Q: This site mixes acidic and basic side chains with aromatic rings and exposed backbone. How can a small binder suit them all while repaying the cost of displacing water?

The target, an N-acetyltransferase domain-containing protein, is: MNLETARLRLEPYHDSHYEGLRVMENDSGVMRYISKGIVKTPEETWESIRRVQARWQKYGFSWWAIKEKTSGAVVGAACLQYLANVESAPLEIGWRLVPEHNGKGYATEAAKSIIDFAAEQIGATYLVAVADPQNTPSQRVMQRLGMTYKAIEQHYDVPCVVYELSIQRAQS

The starting minibinder is: MSFGVDKMTPEEIIRFAQAIARRFGIRYGEVKSNPAVRAKYSPEQLAEIDAAMDRAADILDRPGAQ

Predicted complex (target, then binder):
Amino acid sequence: MNLETARLRLEPYHDSHYEGLRVMENDSGVMRYISKGIVKTPEETWESIRRVQARWQKYGFSWWAIKEKTSGAVVGAACLQYLANVESAPLEIGWRLVPEHNGKGYATEAAKSIIDFAAEQIGATYLVAVADPQNTPSQRVMQRLGMTYKAIEQHYDVPCVVYELSIQRAQS
Amino acid sequence: MSFGVDKMTPEEIIRFAQAIARRFGIRYGEVKSNPAVRAKYSPEQLAEIDAAMDRAADILDRPGAQ
Repeated sequence: MNLETARLRLEPYHDSHYEGLRVMENDSGVMRYISKGIVKTPEETWESIRRVQARWQKYGFSWWAIKEKTSGAVVGAACLQYLANVESAPLEIGWRLVPEHNGKGYATEAAKSIIDFAAEQIGATYLVAVADPQNTPSQRVMQRLGMTYKAIEQHYDVPCVVYELSIQRAQS
Repeated sequence: MSFGVDKMTPEEIIRFAQAIARRFGIRYGEVKSNPAVRAKYSPEQLAEIDAAMDRAADILDRPGAQ
């Protein structure tokens, strides 16, 4: 399911996004707070696309490529998923941006559309987002989204700062 | 003989997973199904390799970038 914002189109991962995803996944700076800078190989990027596509089929949500409407360029990626892919866990939102597209409010804009999708299409009433404790920019985005600090928890084999958001459905 | 993947750091598990594919000259996605890999290792070692592939994928797909 595609999502639209003022400046962005969010598209579920597709083979045509490969080159745009490589820009982020082959950049050690982007990967700094994910794997301490270890980049994905080309084959790892393809396998990620296949896993994401399988999750779309299974759950009706996973990763989107973030495209800038005016240029058609992939500027990032964002997700809705079970936290660390554990089905008993809360739903998690997250994002990555191409470095040259930082500072434009794109992460916040994309994440807001995903929060609306989670509330309206999935019926979510609670979301989390996690970040490396030193990832101050990501934590600021979480704060702009209205999320509040919850705890430090172990996820993805590392300690993570956890932010949370309660969502009220609109009254009928 | 165990590889000890349960004691590896996140960085070590990623590099271990990548090294298996490289050692056999195969695609990353082929490790779990490749006959040469399955024939070379014991059932215990194969379970560790498969778990390492899964853990590496989860870490590398983590959304916590910015």

A: It has to match charge, shape and hydrogen bonding locally. Every structure and binding effect discussed here is computed, with nothing measured. Each mutant carries replacements in the binder and is compared with the incumbent, the best design so far.

Q: What do Q18→V in the first helix and A65→G in the tail do?

A: The pair is predicted to be damaging. Valine cannot keep glutamine's hydrogen bond to target E44. Glycine trades alanine's contact with target I34 and R96 for backbone bonds to target W95 and N135. Either replacement could be responsible.

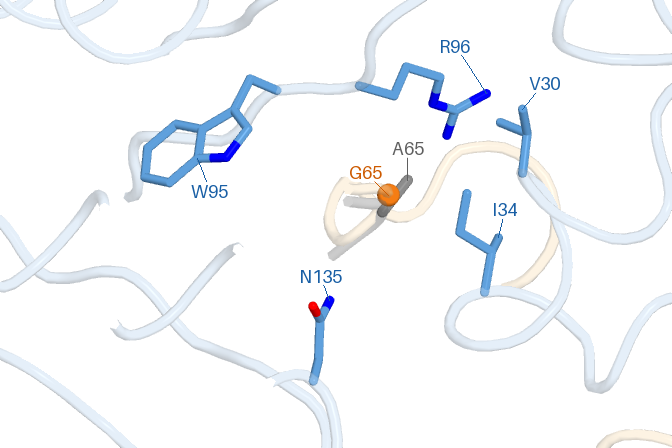
A65→G near target I34, W95 and R96, with the old side chain gray, the new one orange and target residues blue. Only one of the repeated predictions is pictured each time, with dashes for its possible hydrogen bonds; the description keeps to bonds found in a majority of the models.

Q: And D58→Q, in the third helix?

A: Predicted affinity increases, making this the incumbent. Aspartate hydrogen-bonds to target N85, whereas glutamine bonds to the backbone of target A84 and lies against Y156. Longer reach may help, as may shedding a negative charge near target D157.

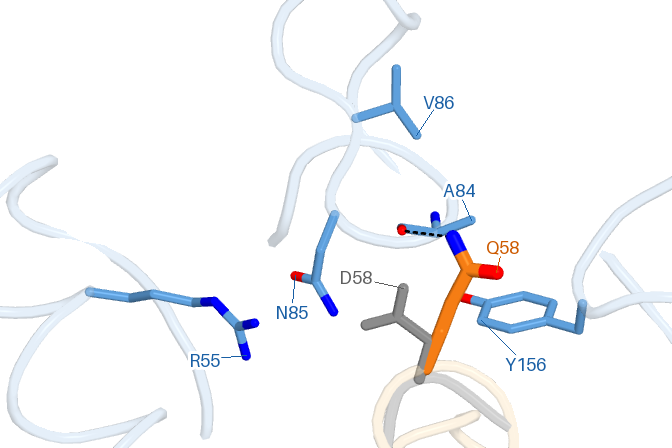
D58→Q with target A84, N85 and Y156.

Q: How does R38→K in the second helix fare?

A: It ranks better and is kept. Neither side chain holds a contact with the target, so any effect is presumably indirect. Elsewhere, binder Q18 gains a hydrogen bond to the backbone of target V39, and binder Y28 meets target E47.

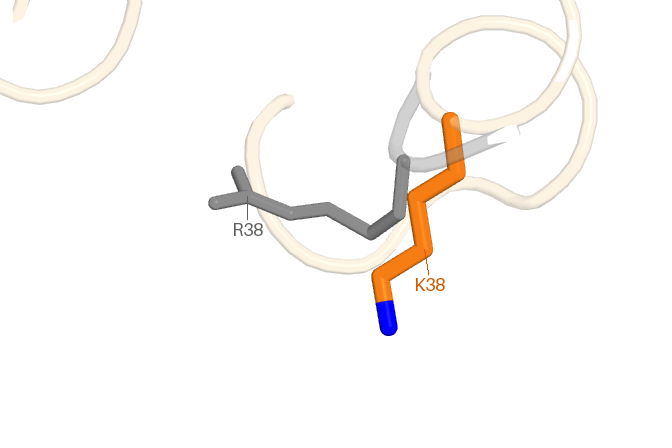
R38→K, with no target residue close enough to show.

Q: What about P35→E in that helix, with Q66→V at the tail's tip?

A: They are predicted to be tolerated, without gain, so the incumbent stays. Binder position 35 remains away from the target. Valine keeps glutamine's contact with target P137 and adds Y33.

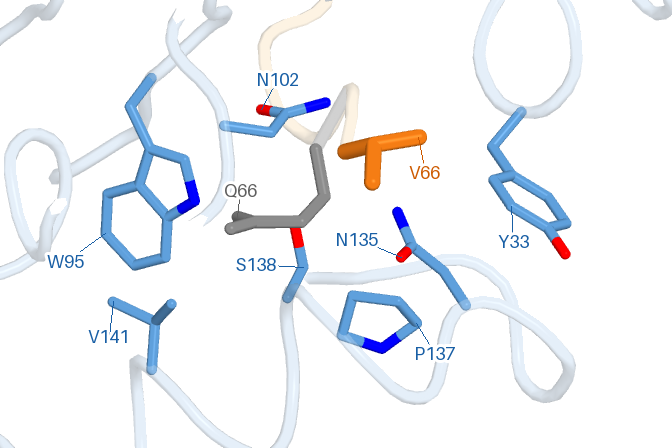
Q66→V with target Y33 and P137.

Q: Suppose the tail takes A65→Y?

A: Predicted affinity decreases. Alanine rests against target R96, while tyrosine lies against target V30 and Y33 instead. The ring may be too bulky to sit where the methyl group does.

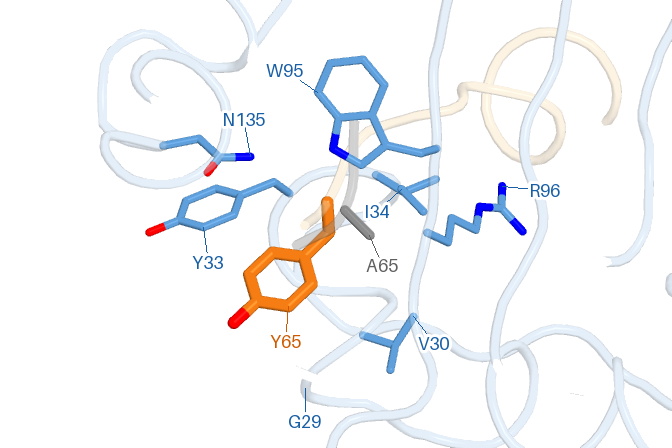
A65→Y with target V30, Y33 and R96.

Q: What comes of combining R15→K, I59→L, L60→V and Q66→G?

A: This mutant ranks worse. Lysine still meets target I38, and leucine at 59 adds target Y156 to D157. The shorter valine at 60 loses target E44 and a backbone bond to R96. Glycine exchanges target P137 for backbone bonds to W95, N135 and S138. No single replacement can be blamed.

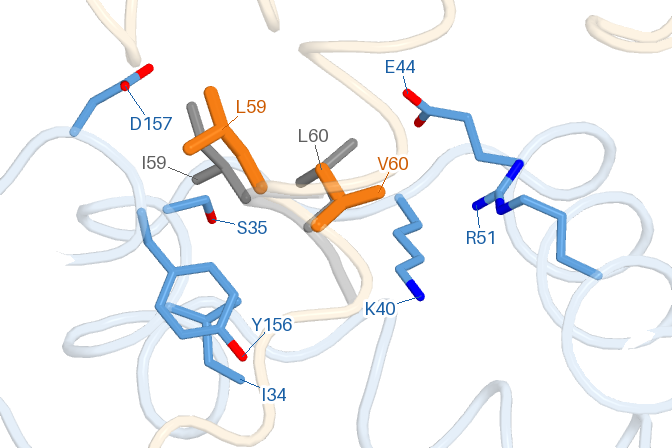
L60→V and I59→L with target K40, E44, Y156 and D157.

Q: And Y28→V, in the loop after the first helix?

A: It is predicted to be damaging. Tyrosine spans target E44 and E47, but valine reaches only E44. Binder Q18 also loses its hold on target V39 and T41, suggesting that the neighboring helix is disturbed.

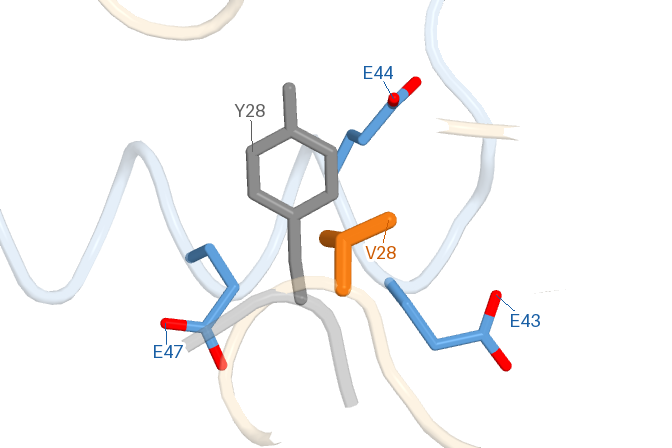
Y28→V with target E43, E44 and E47.

Q: What of Y28→P together with A47→E, M53→F and Q66→V?

A: Predicted affinity increases, and all four enter the incumbent. Proline keeps the contact with target E47 and might stiffen the loop. Valine lies against target W95 as well as P137. Binder positions 47 and 53, in the third helix, stay clear of the target. The credit belongs to the set.

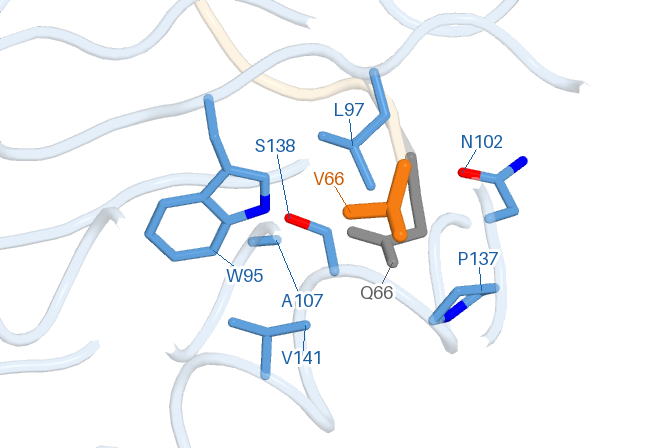
Q66→V with target W95 and P137.

Q: How about V37→A in the second helix and Y41→F in the following loop?

A: The pair is predicted to be advantageous and is carried forward. Neither position engages the target before or after, so the contacts leave this unexplained.

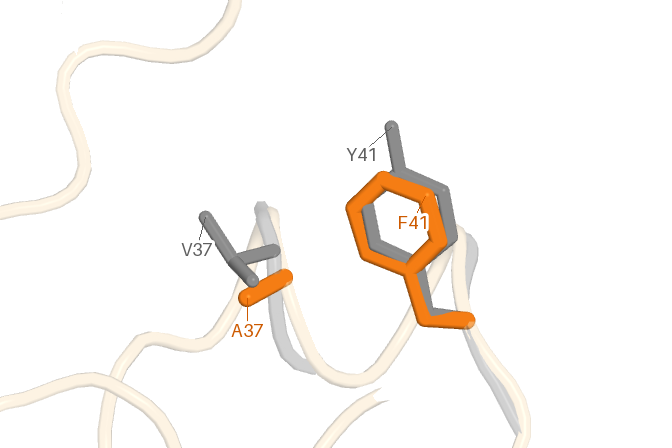
V37→A and Y41→F, with no target residue near enough to draw.

Q: What happens with R62→A in the tail?

A: The ranking is essentially unchanged, and arginine stays. Alanine gives up a hydrogen bond to the backbone of target Y33 and contact with I34, but still meets target Y156 and bonds through its backbone to R96. The main chain may matter more here than the long side chain.

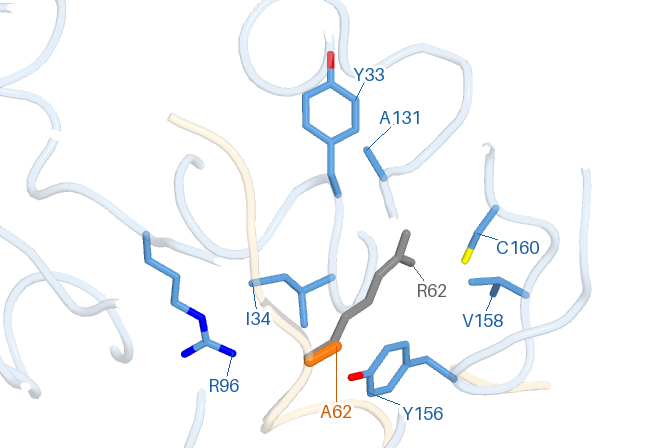
R62→A with target Y33, I34, R96 and Y156.

Q: And D61→T, at the end of the third helix?

A: Predicted affinity decreases sharply. Aspartate forms salt bridges with target K40 and R51, whereas neutral threonine only grazes its surroundings. The tail also loses contact with target C79 and N135. The carboxylate probably both satisfies this basic patch and positions the tail.

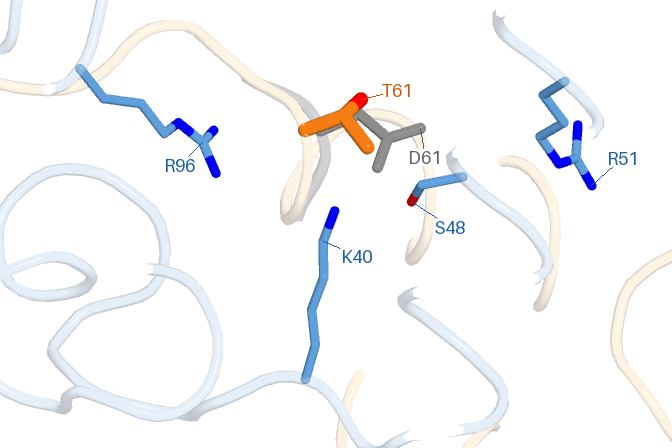
D61→T with target K40, S48, R51 and R96.

Q: What does E11→A do in the first helix?

A: It is predicted to be tolerated, though it is not adopted. Glutamate lies along target K36 and I38, while alanine just brushes I38. Those contacts apparently contribute little.

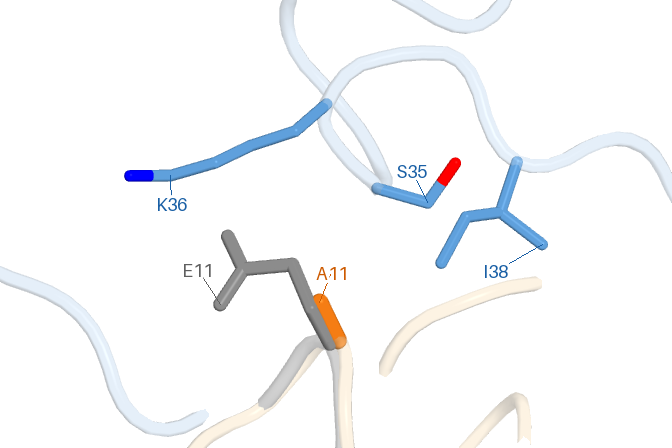
E11→A with target K36 and I38.

Q: And R15→I with V66→Q?

A: The mutant ranks about level, leaving the incumbent in place. Isoleucine meets target I38 as arginine does. Glutamine trades valine's contact with target Y33 and P137 for glancing ones nearby. Both positions seem permissive.

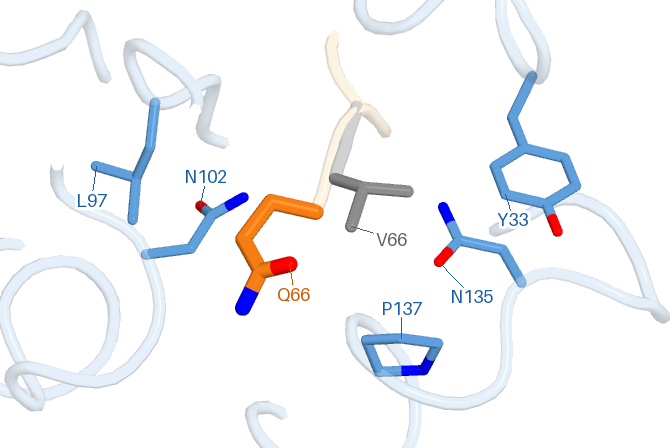
V66→Q with target Y33, N135 and P137.

Q: How does Q18→R turn out?

A: It ranks far worse. Arginine keeps the bond to the backbone of target V39 and forms a salt bridge with E44, but loses glutamine's close fit against T41 and E44. Binder P10, E11 and I14 lose contact with target D157, K36 and S35, respectively. The longer side chain may dislodge the helix, outweighing the favorable charge.

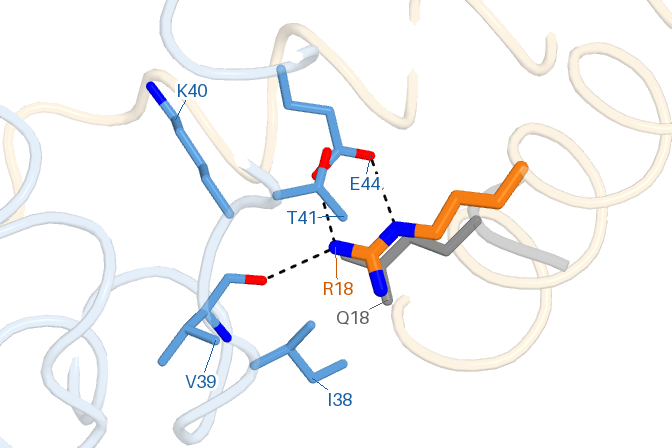
Q18→R with target V39, T41 and E44.

Q: What about I59→V in the third helix?

A: Predicted affinity holds about steady, and isoleucine is retained. The contact shifts from target D157 to S35, so a slightly smaller branched side chain appears to serve equally well.

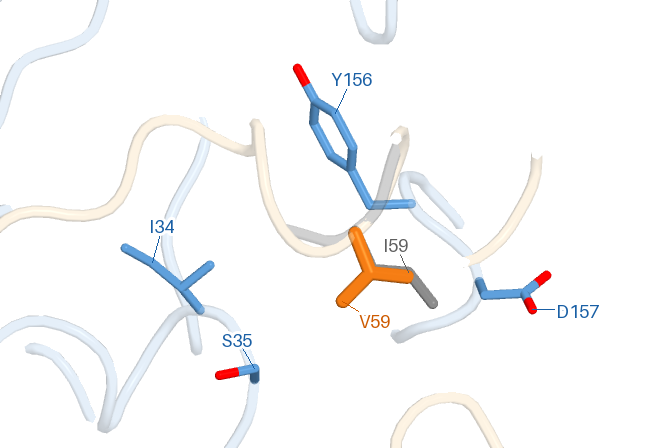
I59→V with target S35 and D157.

Q: And I14→M, Q58→E, R62→F and G64→P together?

A: They are predicted to be severely damaging. Methionine keeps target I38 but loses S35. Glutamate loses the bond to target A84 and brings negative charge near D157. Phenylalanine gains nonpolar contact with target V130, A131 and C160 but drops the bond to Y33. Proline, lacking an amide hydrogen, loses glycine's backbone bond to target W95. Binder D61 also parts from target K40. Repulsion and a distorted tail are plausible causes, but neither is isolated.

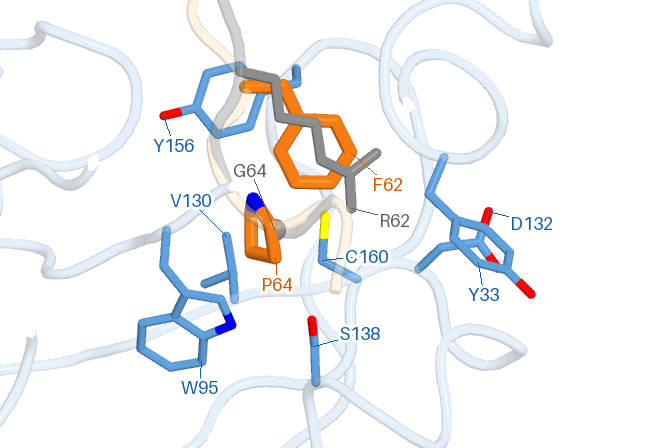
R62→F and G64→P with target Y33, W95, V130, Y156 and C160.

Q: Which design is best overall?

A: The incumbent, carrying Y28→P, V37→A, R38→K, Y41→F, A47→E, M53→F, D58→Q and Q66→V. It ranks far better than the start, and its interface is predicted with confidence.

Its sequence is: MSFGVDKMTPEEIIRFAQAIARRFGIRPGEVKSNPAAKAKFSPEQLEEIDAAFDRAAQILDRPGAV

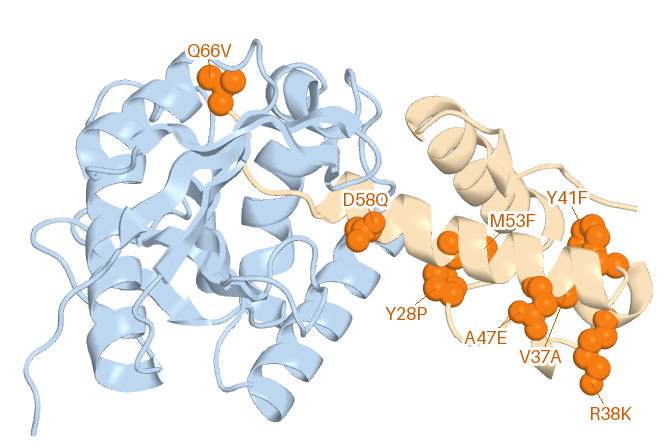
The final complex, with the target pale blue, the binder pale orange and side chains that differ from the start as orange spheres.

Q: What does this target want from a binder?

A: The predictions favor aspartate at binder position 61, facing target K40 and R51, and glutamine at 18, fitted against target V39, T41 and E44. At binder 58 they favor a neutral amide reaching target A84 and Y156.

In the modelled tail, binder P63 nestles against target W63 and C79, while small residues at binder 64 and 65 bond to the backbone of target W95. Binder R27 and R55 pair with target E47 and D157, although those arginines and P63 are untested. Binder positions 11, 15, 59, 62 and 66 appear more forgiving, and positions outside the interface can matter too.

The predictions argue against removing the binder's charge at 61 or placing arginine at 18, tyrosine at 65 or valine at 28. Acid at 58 also looks unfavorable. An added salt bridge or extra nonpolar contact is no guarantee of a predicted gain when neighboring contacts are lost.